# Side-chain changes in an antibody against a DUF721 protein

The target was a DUF721 domain-containing protein from Bacteroidota, and the sequence used may represent just one domain of it. The site was an almost entirely helical surface with a mixture of charged, polar and hydrophobic side chains.

Target sequence: MNEFSRTNEKKISQVFHELLRAYGISRQYDEYRLKSEWENVVGKSIAEQTLSLVIEKEVLFVKLKSPSLRQELAYAKTRLMNALNKSVGKELIREIVFN

The binder was an antibody Fv, for which no placement on the target could initially be trusted.

Starting sequences: VH: EVQLQESGPSLVKPSQTLSLTCSVTGDSITSDIWSWIRKFPGNKLEYMGYIIGRKYAYYHPSLKSRISITRDTSKNQHYLQLSSVTTEDTATYYCANLSLDYWGEGTLVTVSA VL: DIVLTQSPATLSVTPGDSVSLSCRASQSIKQKLHWYQQKSHESPRLLIKYASNRLSGIPSRFSGSGSGTDFTLSINSVETEDFGMYFCQQNSQDLDTFGGGTKLEIK

Structure prediction before any mutation:
Amino acid sequence: MNEFSRTNEKKISQVFHELLRAYGISRQYDEYRLKSEWENVVGKSIAEQTLSLVIEKEVLFVKLKSPSLRQELAYAKTRLMNALNKSVGKELIREIVFN
Amino acid sequence: EVQLQESGPSLVKPSQTLSLTCSVTGDSITSDIWSWIRKFPGNKLEYMGYIIGRKYAYYHPSLKSRISITRDTSKNQHYLQLSSVTTEDTATYYCANLSLDYWGEGTLVTVSA
Amino acid sequence: DIVLTQSPATLSVTPGDSVSLSCRASQSIKQKLHWYQQKSHESPRLLIKYASNRLSGIPSRFSGSGSGTDFTLSINSVETEDFGMYFCQQNSQDLDTFGGGTKLEIK
């Protein structure tokens, strides 16, 4: 059922802005979920060594306390990326960068 | 100073399940990341699989129907189970961290009737 | 699967010689190639990470080079303790694979 009329430009603009807002909320929620799944994917020991998780433009930036852990996780970053995306059910990130 | 030690039976009969334990001491950072590798007679190395944390495991496709890698974080231990073994599973089994720079001493497992 | 082909299968040398061991990948693995030494009755020992990064404690006579598909482990002035098996290994995809090994033995 089409609820739009060709003469209601203000209503179309309102719907467009609501779609953009919903998309932004949905994206923020998905990013929150991925960050929340971090401990479940990598385990408690690694999660305790994690200083920050930031997602920007589909890249997950991970800051780790230990240089040796950073090197170990970088070894398997593709595997980690796939596990994280699977945990949220979509391709949310395309790369992981370890700092 | 990370130390890895495999333990388990040295002889297993065909069709049984091979069960090995890897104990980790020293650095607990790797307690959630474990790999298993085996070396066949003739020096062929095979990466069997790994587990990261509790939820993510990857297994060699040829082993996928018979392999399980699990862990107990309270004991700093990892476990390998390989079901329905045959004589072709005779090998030295190693545990290692994910990046393979720390290896256990290895344990020879012979599958023989 | 990424196949790693090591050559030669056996390399017979006299202590003091310099040698090169080859590892060739069936497709590009960039620099995701690592070198291990395994002596008799010992576990594998990581020598070189990411084609050229020698680990702490590994003698400077060991060096690695290459990228893409062609990789080389070089040992300058082989010492008697260097004899044994050498394996390359890659981690560019979900499945790690190993080369068949090169045996370095005394002539």
């Amino acid at each position: 059922m089409n609820e739009f009329s060709r003469t209601n430009e203000k209503k179309i603009s309102q719907v467009f802005h609501e779609l953009l807002r919903a998309y932004g909320i949905s994206r923020q929620y998905d990013e929150y979920r991925l960050k929340s799944e971090w401990e479940n994917v990598v385990g408690k020991s690694i999660a305790e060594q994690t200083l920050s998780l930031v997602i920007e433009k589909e890249v997950l930036f991970v800051k780790l306390k230990s240089p040796s852990l950073r090197q170990e996780l970088a070894y398997a970053k593709t595997r980690l990326m796939n596990a994280l995306n699977k945990s949220v059910g979509k391709e949310l990130i395309r790369e992981i960068v370890f700092n | 100073e990370v130390q890895l030690q495999e333990s388990g039976p040295s002889l297993v009969k065909p069709s049984q399940t091979l069960s090995l334990t890897c104990s980790v001491t020293g650095d607990s950072i790797t307690s959630d990341i474990w790999s298993w590798i085996r070396k066949f007679p003739g020096n062929k190395l095979e990466y069997m699989g790994y587990i990261i944390g509790r939820k993510y495991a990857y297994y060699h496709p040829s082993l996928k129907s018979r392999i399980s890698i699990t862990r107990d974080t309270s004991k700093n231990q990892h476990y390998l189970q390989l079901s329905s073994v045959t004589t072709e599973d005779t090998a030295t089994y190693y545990c290692a961290n994910l990046s393979l720079d720390y290896w256990g001493e290895g344990t020879l497992v012979t599958v023989s009737a | 699967d990424i196949v790693l082909t090591q050559s030669p299968a056996t390399l017979s040398v006299t202590p003091g010689d310099s040698v090169s061991l080859s590892c060739r990948a069936s497709q590009s693995i960039k620099q995701k190639l690592h070198w291990y030494q395994q002596k008799s009755h010992e576990s594998p020992r990581l020598l070189i990470k990411y084609a050229s990064n020698r680990l702490s404690g590994i003698p400077s006579r060991f060096s690695g080079s290459g990228s893409g598909t062609d990789f080389t482990l070089s040992i300058n002035s082989v010492e008697t303790e260097d004899f044994g098996m050498y394996f390359c290994q890659q981690n560019s995809q979900d499945l790690d694979t190993f080369g068949g090994g090169t045996k370095l033995e005394i002539k």

Numbering runs sequentially along each chain rather than following an antibody scheme. Binder residues are marked VH or VL, and unmarked residues belong to the target. Each variant was built on and compared with the incumbent, the best design up to that point. All structures and binding changes here are computational predictions, not experimental observations.

## VH Ile29 to Lys and VH Tyr50 to Arg

Changing VH Ile29 to Lys in CDR-H1 and VH Tyr50 to Arg in CDR-H2 was disfavored by the calculation. Both changes put a flexible cation in place of a largely hydrophobic side chain. Neither design had a reliable placement, so contacts could not explain the result, and the starting Fv remained the incumbent.

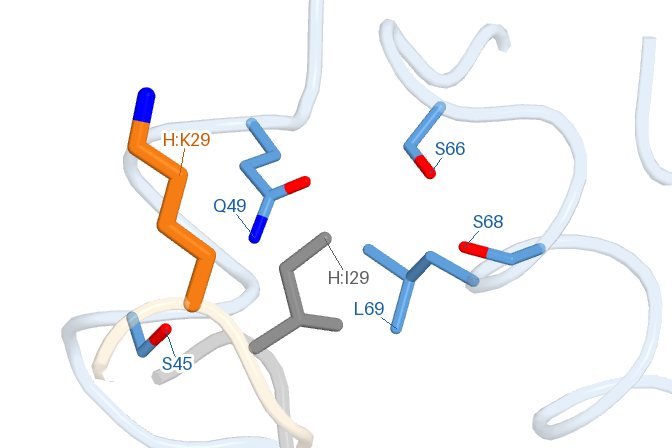
VH Ile29 to Lys near Ser45, Gln49, Ser66, Ser68 and Leu69, with the old side chain gray, the new one orange and target residues blue, as in all the close-ups. The close-ups each come from a single predicted structure, whose polar contacts are dashed; a bond that most other predictions lack is treated as absent in the text.

## VL Asn91 to Asp

VL Asn91 to Asp, in CDR-L3, was predicted to be damaging. Aspartate keeps the shape of asparagine but exchanges its hydrogen-bond donor for a negative charge. With the docking still uncertain, there was no structural explanation to offer, and the change was dropped.

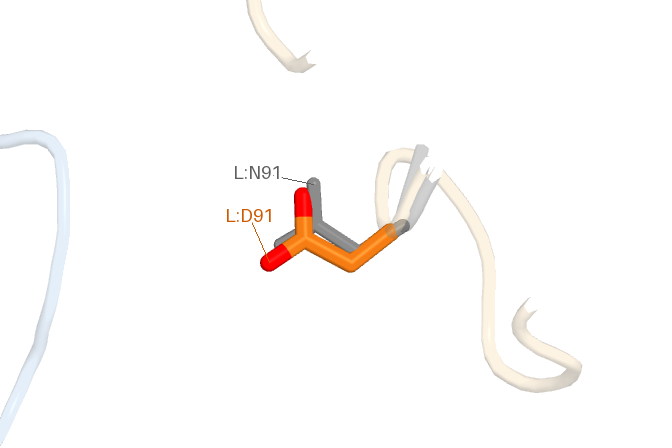
VL Asn91 to Asp, with the old binder superimposed on the new pose and no target residue near enough to draw.

## VH Arg54 to Tyr

With VH Arg54 changed to Tyr in CDR-H2, the modelled interface improved. The Fv now took up a definable position, in which the new ring just grazed Asn40. So light a contact hardly accounted for the gain, although removing a cation beside a surface bearing lysines and an arginine may have helped. This variant became the incumbent.

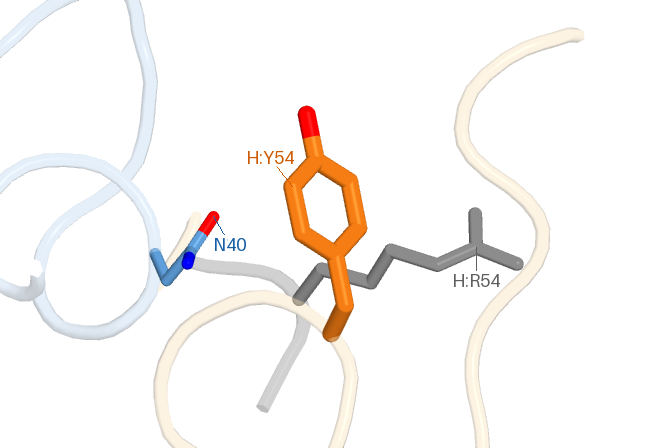
VH Arg54 to Tyr beside Asn40.

## VH Ile52 to Glu and VL Ser92 to Tyr

The calculation strongly disfavored VH Ile52 to Glu, in CDR-H2, combined with VL Ser92 to Tyr, in CDR-L3. The isoleucine had rested against Val41, Arg79 and Leu80, whereas the serine had made no consistent contact. The variant could no longer be placed reliably. Burying a carboxylate against valine and leucine was a plausible cause, but the bulky tyrosine could also have contributed. Neither was kept.

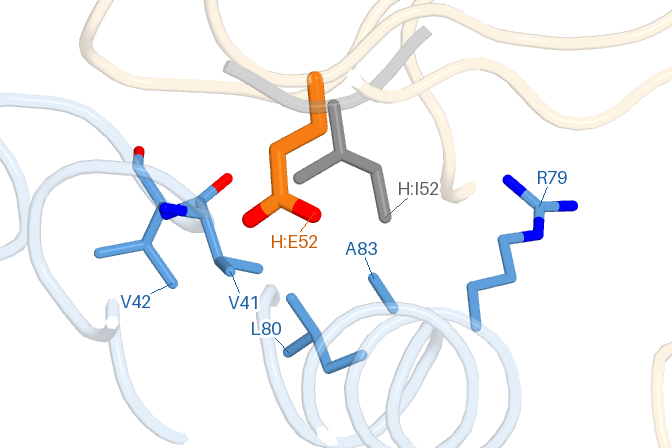
VH Ile52 to Glu, superimposed on the earlier pose, with Val41, Val42, Arg79, Leu80 and Ala83.

## VH Asp32 to Glu and VH Ile52 to Met

VH Asp32 to Glu in CDR-H1, together with VH Ile52 to Met, was predicted to be advantageous. The aspartate had lain against Gly43, while the glutamate, longer by a methylene, reached Ser45 and Ile46. Methionine gave up the isoleucine's contact with Arg79 but stayed against Val41 and Leu80, preserving the hydrophobic character of that patch. Extra reach and a more adaptable nonpolar side chain may each have helped, and both changes were carried forward.

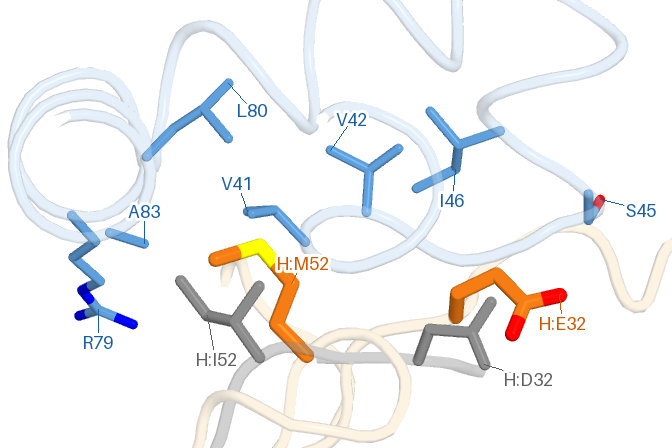
VH Ile52 to Met and VH Asp32 to Glu among Val41, Val42, Ser45, Ile46, Arg79, Leu80 and Ala83.

## VH Tyr56 to Phe and VH Asn97 to Val

Changing VH Tyr56 to Phe in CDR-H2 and VH Asn97 to Val in CDR-H3 was predicted to be tolerated, with essentially no net effect. Without its hydroxyl, the ring still met Asn40 and Val41 but touched Ala83 instead of Ser87. Valine could not reproduce the asparagine's hydrogen bond to Glu72 and only brushed that residue.

Elsewhere, VH Leu98 lost contact with Glu72, while VH Ile29 reached Leu69 and VH Tyr54 formed a main-chain hydrogen bond with Asn40. Gains and losses may have cancelled, and the incumbent stood.

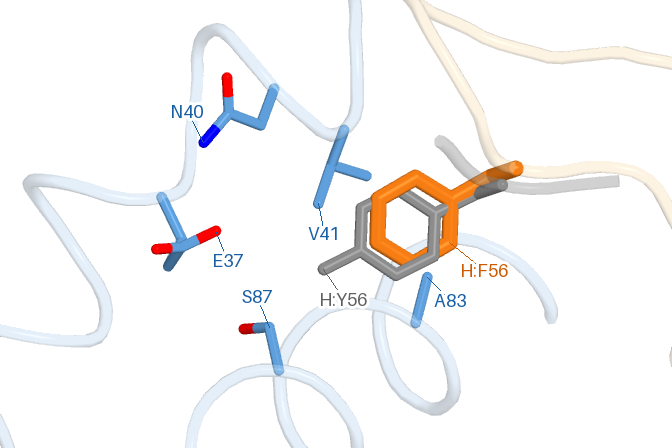
VH Tyr56 to Phe with Glu37, Asn40, Val41, Ala83 and Ser87.

## VH Thr30 to Val and VL Asn91 to Asp

When VH Thr30 to Val, in CDR-H1, was paired with VL Asn91 to Asp, the modelled interface deteriorated sharply. The threonine had only skimmed Ser45 and Gln49, but the asparagine had lain against Tyr75 and hydrogen-bonded to its backbone. The variant had no dependable docking and was discarded. Aspartate cannot donate a hydrogen bond and had already been disfavored alone, which made it the likelier culprit without clearing the valine.

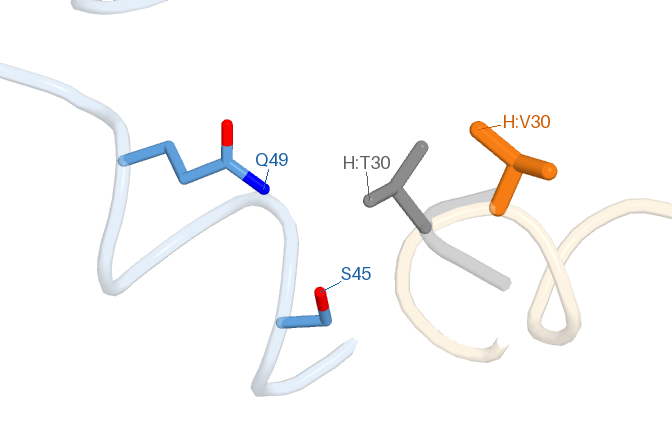
VH Thr30 to Val, superimposed on the earlier pose, near Ser45 and Gln49.

## VL Tyr50 to Leu and VL Asp96 to Leu

VL Tyr50 to Leu in CDR-L2, with VL Asp96 to Leu in CDR-L3, was predicted to be severely damaging. The tyrosine had made only marginal contact with Tyr75. The aspartate, by contrast, had hydrogen-bonded to Tyr75 and formed a salt bridge with Arg79, neither of which leucine can do. Removing that polar anchor probably explained why the placement became uncertain, though the changes were not separated. Both were dropped.

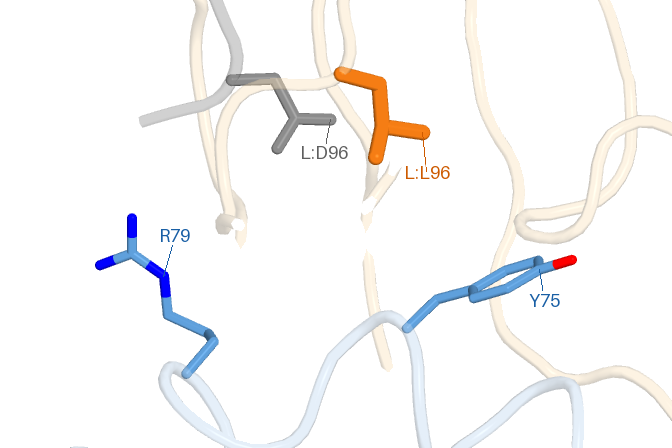
VL Asp96 to Leu beside Tyr75 and Arg79.

## VH Tyr50 to Gln and VH Tyr56 to Thr

The calculation strongly favored VH Tyr50 to Gln together with VH Tyr56 to Thr. At VH position 50, the ring had simply leaned against Arg79, whereas glutamine kept that contact and added a hydrogen bond, its amide oxygen being a natural partner for a guanidinium group. At VH position 56, the tyrosine had spanned Asn40, Val41 and Ser87. Threonine stayed against Val41 and hydrogen-bonded to the backbone of Asn40.

CDR-H1 also gained contacts, with VH Ile29 meeting Ser68 and Leu69 and VH Thr30 meeting Glu72, although VH Met52 left Leu80. Replacing the rings with smaller polar groups may have let the whole VH domain seat better. The credit belonged to the pair, and this variant became the incumbent.

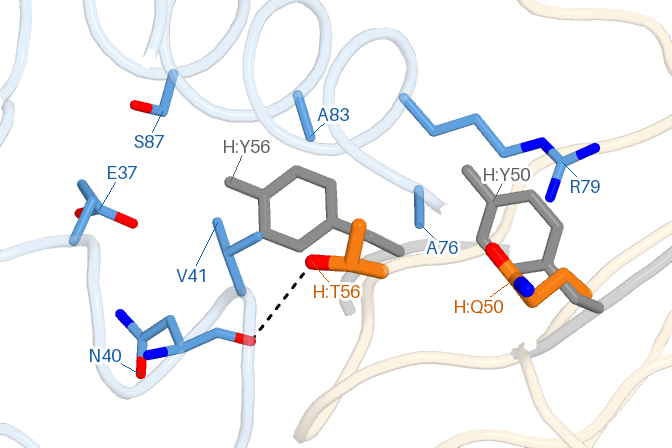
VH Tyr56 to Thr and VH Tyr50 to Gln with Glu37, Asn40, Val41, Ala76, Arg79, Ala83 and Ser87.

## VH Leu98 to Asn

VH Leu98 to Asn, in CDR-H3, caused a large deterioration of the modelled interface. The leucine had nestled against Glu72, Leu73 and Ala76, on successive turns of a helix. With asparagine, no convincing placement remained. An amide of similar size is costly to strip of water and probably found little compensation on this largely nonpolar patch, so leucine was retained.

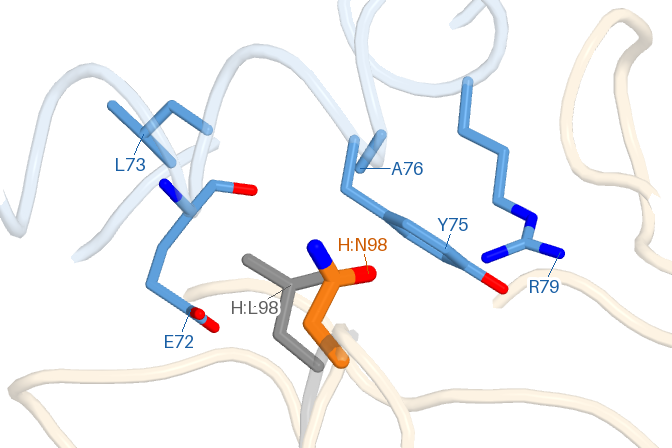
VH Leu98 to Asn, superimposed on the earlier pose, with Glu72, Leu73, Tyr75, Ala76 and Arg79.

## VH Ser99 to Met

Changing VH Ser99 to Met, also in CDR-H3, was heavily disfavored by the calculation. The serine had hydrogen-bonded to Glu72 while sitting against Tyr75, and the variant could not be docked with confidence. Methionine lacks the hydroxyl and needs much more room, so lost bonding, crowding or both could have been responsible. The incumbent was unchanged.

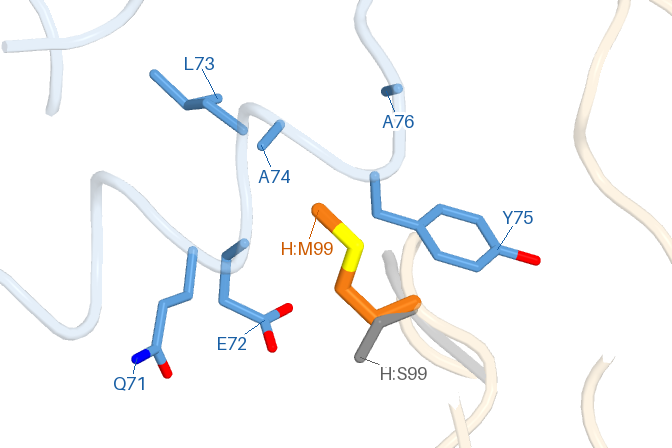
VH Ser99 to Met, superimposed on the earlier pose, beside the stretch from Gln71 to Ala76.

## VH Glu32 to Asp and VH Ser99 to Met

Combining VH Glu32 to Asp with VH Ser99 to Met was predicted to be highly damaging. In the incumbent, the glutamate touched Gly43 and Ser45 and hydrogen-bonded to the backbone of Lys44 and Ser45, which a shorter side chain might struggle to reach. The placement again became unreliable, and the variant was set aside. Because the methionine alone had done as much, this said little about the aspartate.

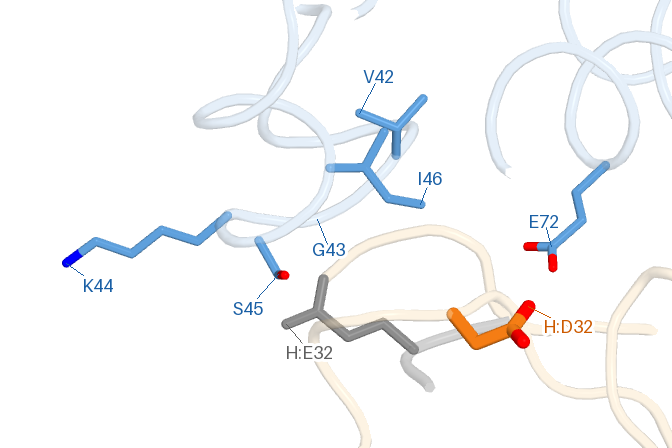
VH Glu32 to Asp with Val42, Gly43, Lys44, Ser45, Ile46 and Glu72.

## VH Ile33 to Phe and VL Asn91 to Ile

With VH Ile33 to Phe in CDR-H1 and VL Asn91 to Ile, the modelled interface deteriorated greatly. Phenylalanine extended the original contact with Ile46 to Val42, Leu73 and Leu80. The new VL isoleucine stayed against Tyr75 but lost the hydrogen bond to its backbone. A like-charge approach between VH Lys64 and Lys86 also disappeared.

Broader hydrophobic contact and less apparent repulsion were therefore not enough. The missing hydrogen bond may have mattered more, consistent with the aspartate variants at that position, or the ring may have been too large. Neither change was kept.

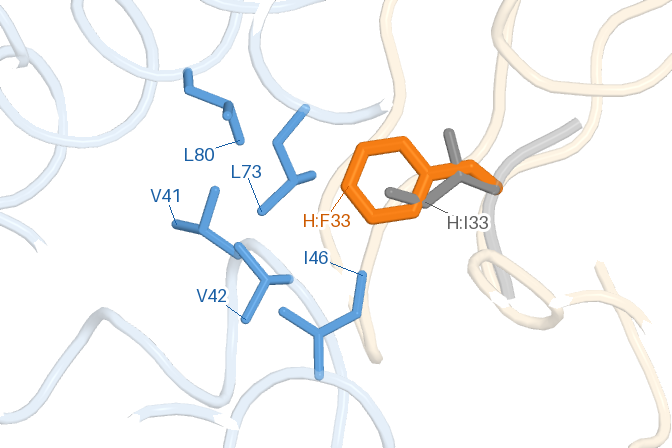
VH Ile33 to Phe among Val41, Val42, Ile46, Leu73 and Leu80.

## VL Ser92 to Leu

The calculation strongly disfavored VL Ser92 to Leu. Both side chains made only glancing contact with Thr78, so the local picture explained little. The losses lay farther away: VH Ile29 left Ser68, VH Tyr47 lost its packing against Arg79, and VH Gly53 lost its main-chain hydrogen bond with Val41. Extra bulk may have shifted the whole Fv, an idea compatible with the earlier variant carrying tyrosine here. Serine stayed.

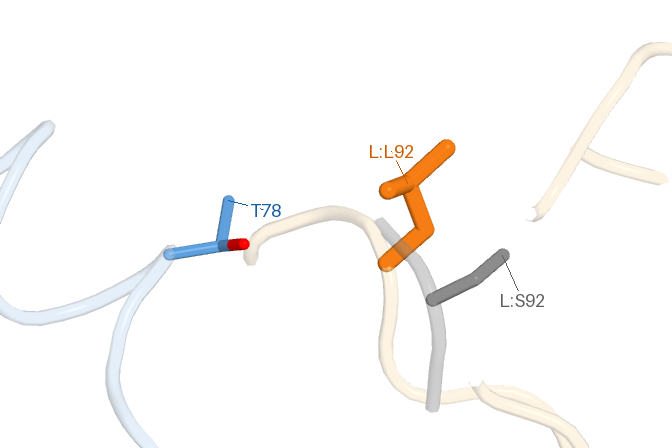
VL Ser92 to Leu beside Thr78.

## VH Leu98 to Gln

VH Leu98 to Gln was predicted to be very damaging. In place of the leucine's fit against Glu72, Leu73 and Ala76, there was no trustworthy docking at all, and the change was dropped. Glutamine is longer and more flexible than asparagine yet fared similarly, suggesting that polarity was the problem at this position.

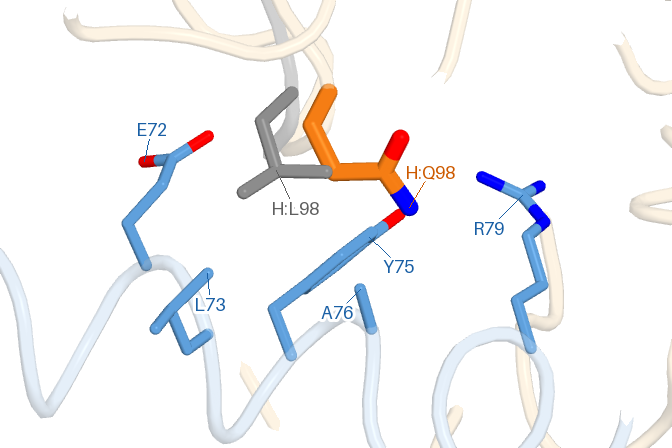
VH Leu98 to Gln, superimposed on the earlier pose, with Glu72, Leu73, Tyr75, Ala76 and Arg79.

## The resulting design

The best design carried VH Asp32 to Glu, VH Tyr50 to Gln, VH Ile52 to Met, VH Arg54 to Tyr and VH Tyr56 to Thr, with VL unchanged. The calculation favored it far above the starting Fv, although confidence in its interface was only moderate.

Final sequences: VH: EVQLQESGPSLVKPSQTLSLTCSVTGDSITSEIWSWIRKFPGNKLEYMGQIMGYKTAYYHPSLKSRISITRDTSKNQHYLQLSSVTTEDTATYYCANLSLDYWGEGTLVTVSA VL: DIVLTQSPATLSVTPGDSVSLSCRASQSIKQKLHWYQQKSHESPRLLIKYASNRLSGIPSRFSGSGSGTDFTLSINSVETEDFGMYFCQQNSQDLDTFGGGTKLEIK

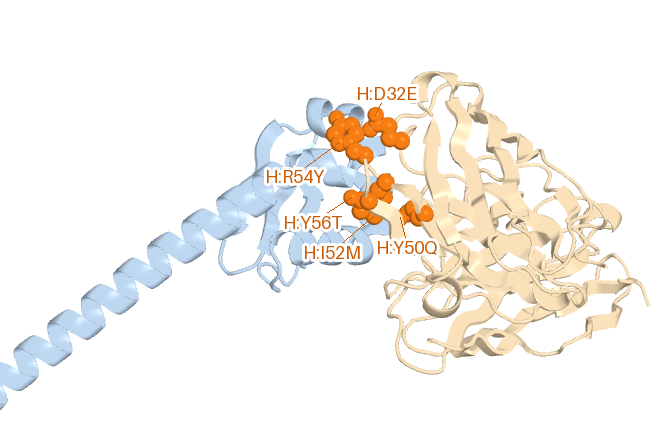
The whole final complex, with the target pale blue, the binder pale orange and side chains differing from the start shown as orange spheres.

## What this target wants from a binder

The predictions favored hydrogen-bonding partners around Tyr75 and Arg79. VL Gln89, VL Asn91 and VL Asp96 engaged the tyrosine, while VH Tyr47, VH Gln50 and the VL Asp96 carboxylate held the arginine. Beside these, the clearest preferences, each tested by single changes, were for hydrophobic VH Leu98 against Leu73 and Ala76, and for small, hydroxyl-bearing VH Ser99 next to Glu72.

Along the stretch from Glu39 to Ser45, the favored design relied on main-chain hydrogen bonds to the target, made by VH Glu32, VH Gly53, VH Tyr54 and VH Thr56. VH Tyr54 also bonded to Glu39 and lay against Lys44. A nonpolar residue appeared suitable at VH position 52, although that evidence, like the evidence for VH positions 32, 50 and 56, came from paired changes.

The predictions argued against amides at VH position 98, bulk at VH position 99 or VL position 92, and replacing VL Asn91 or, less certainly, VL Asp96. Variants that gave up polar bonds to Tyr75 were disfavored even when they gained hydrophobic contact elsewhere.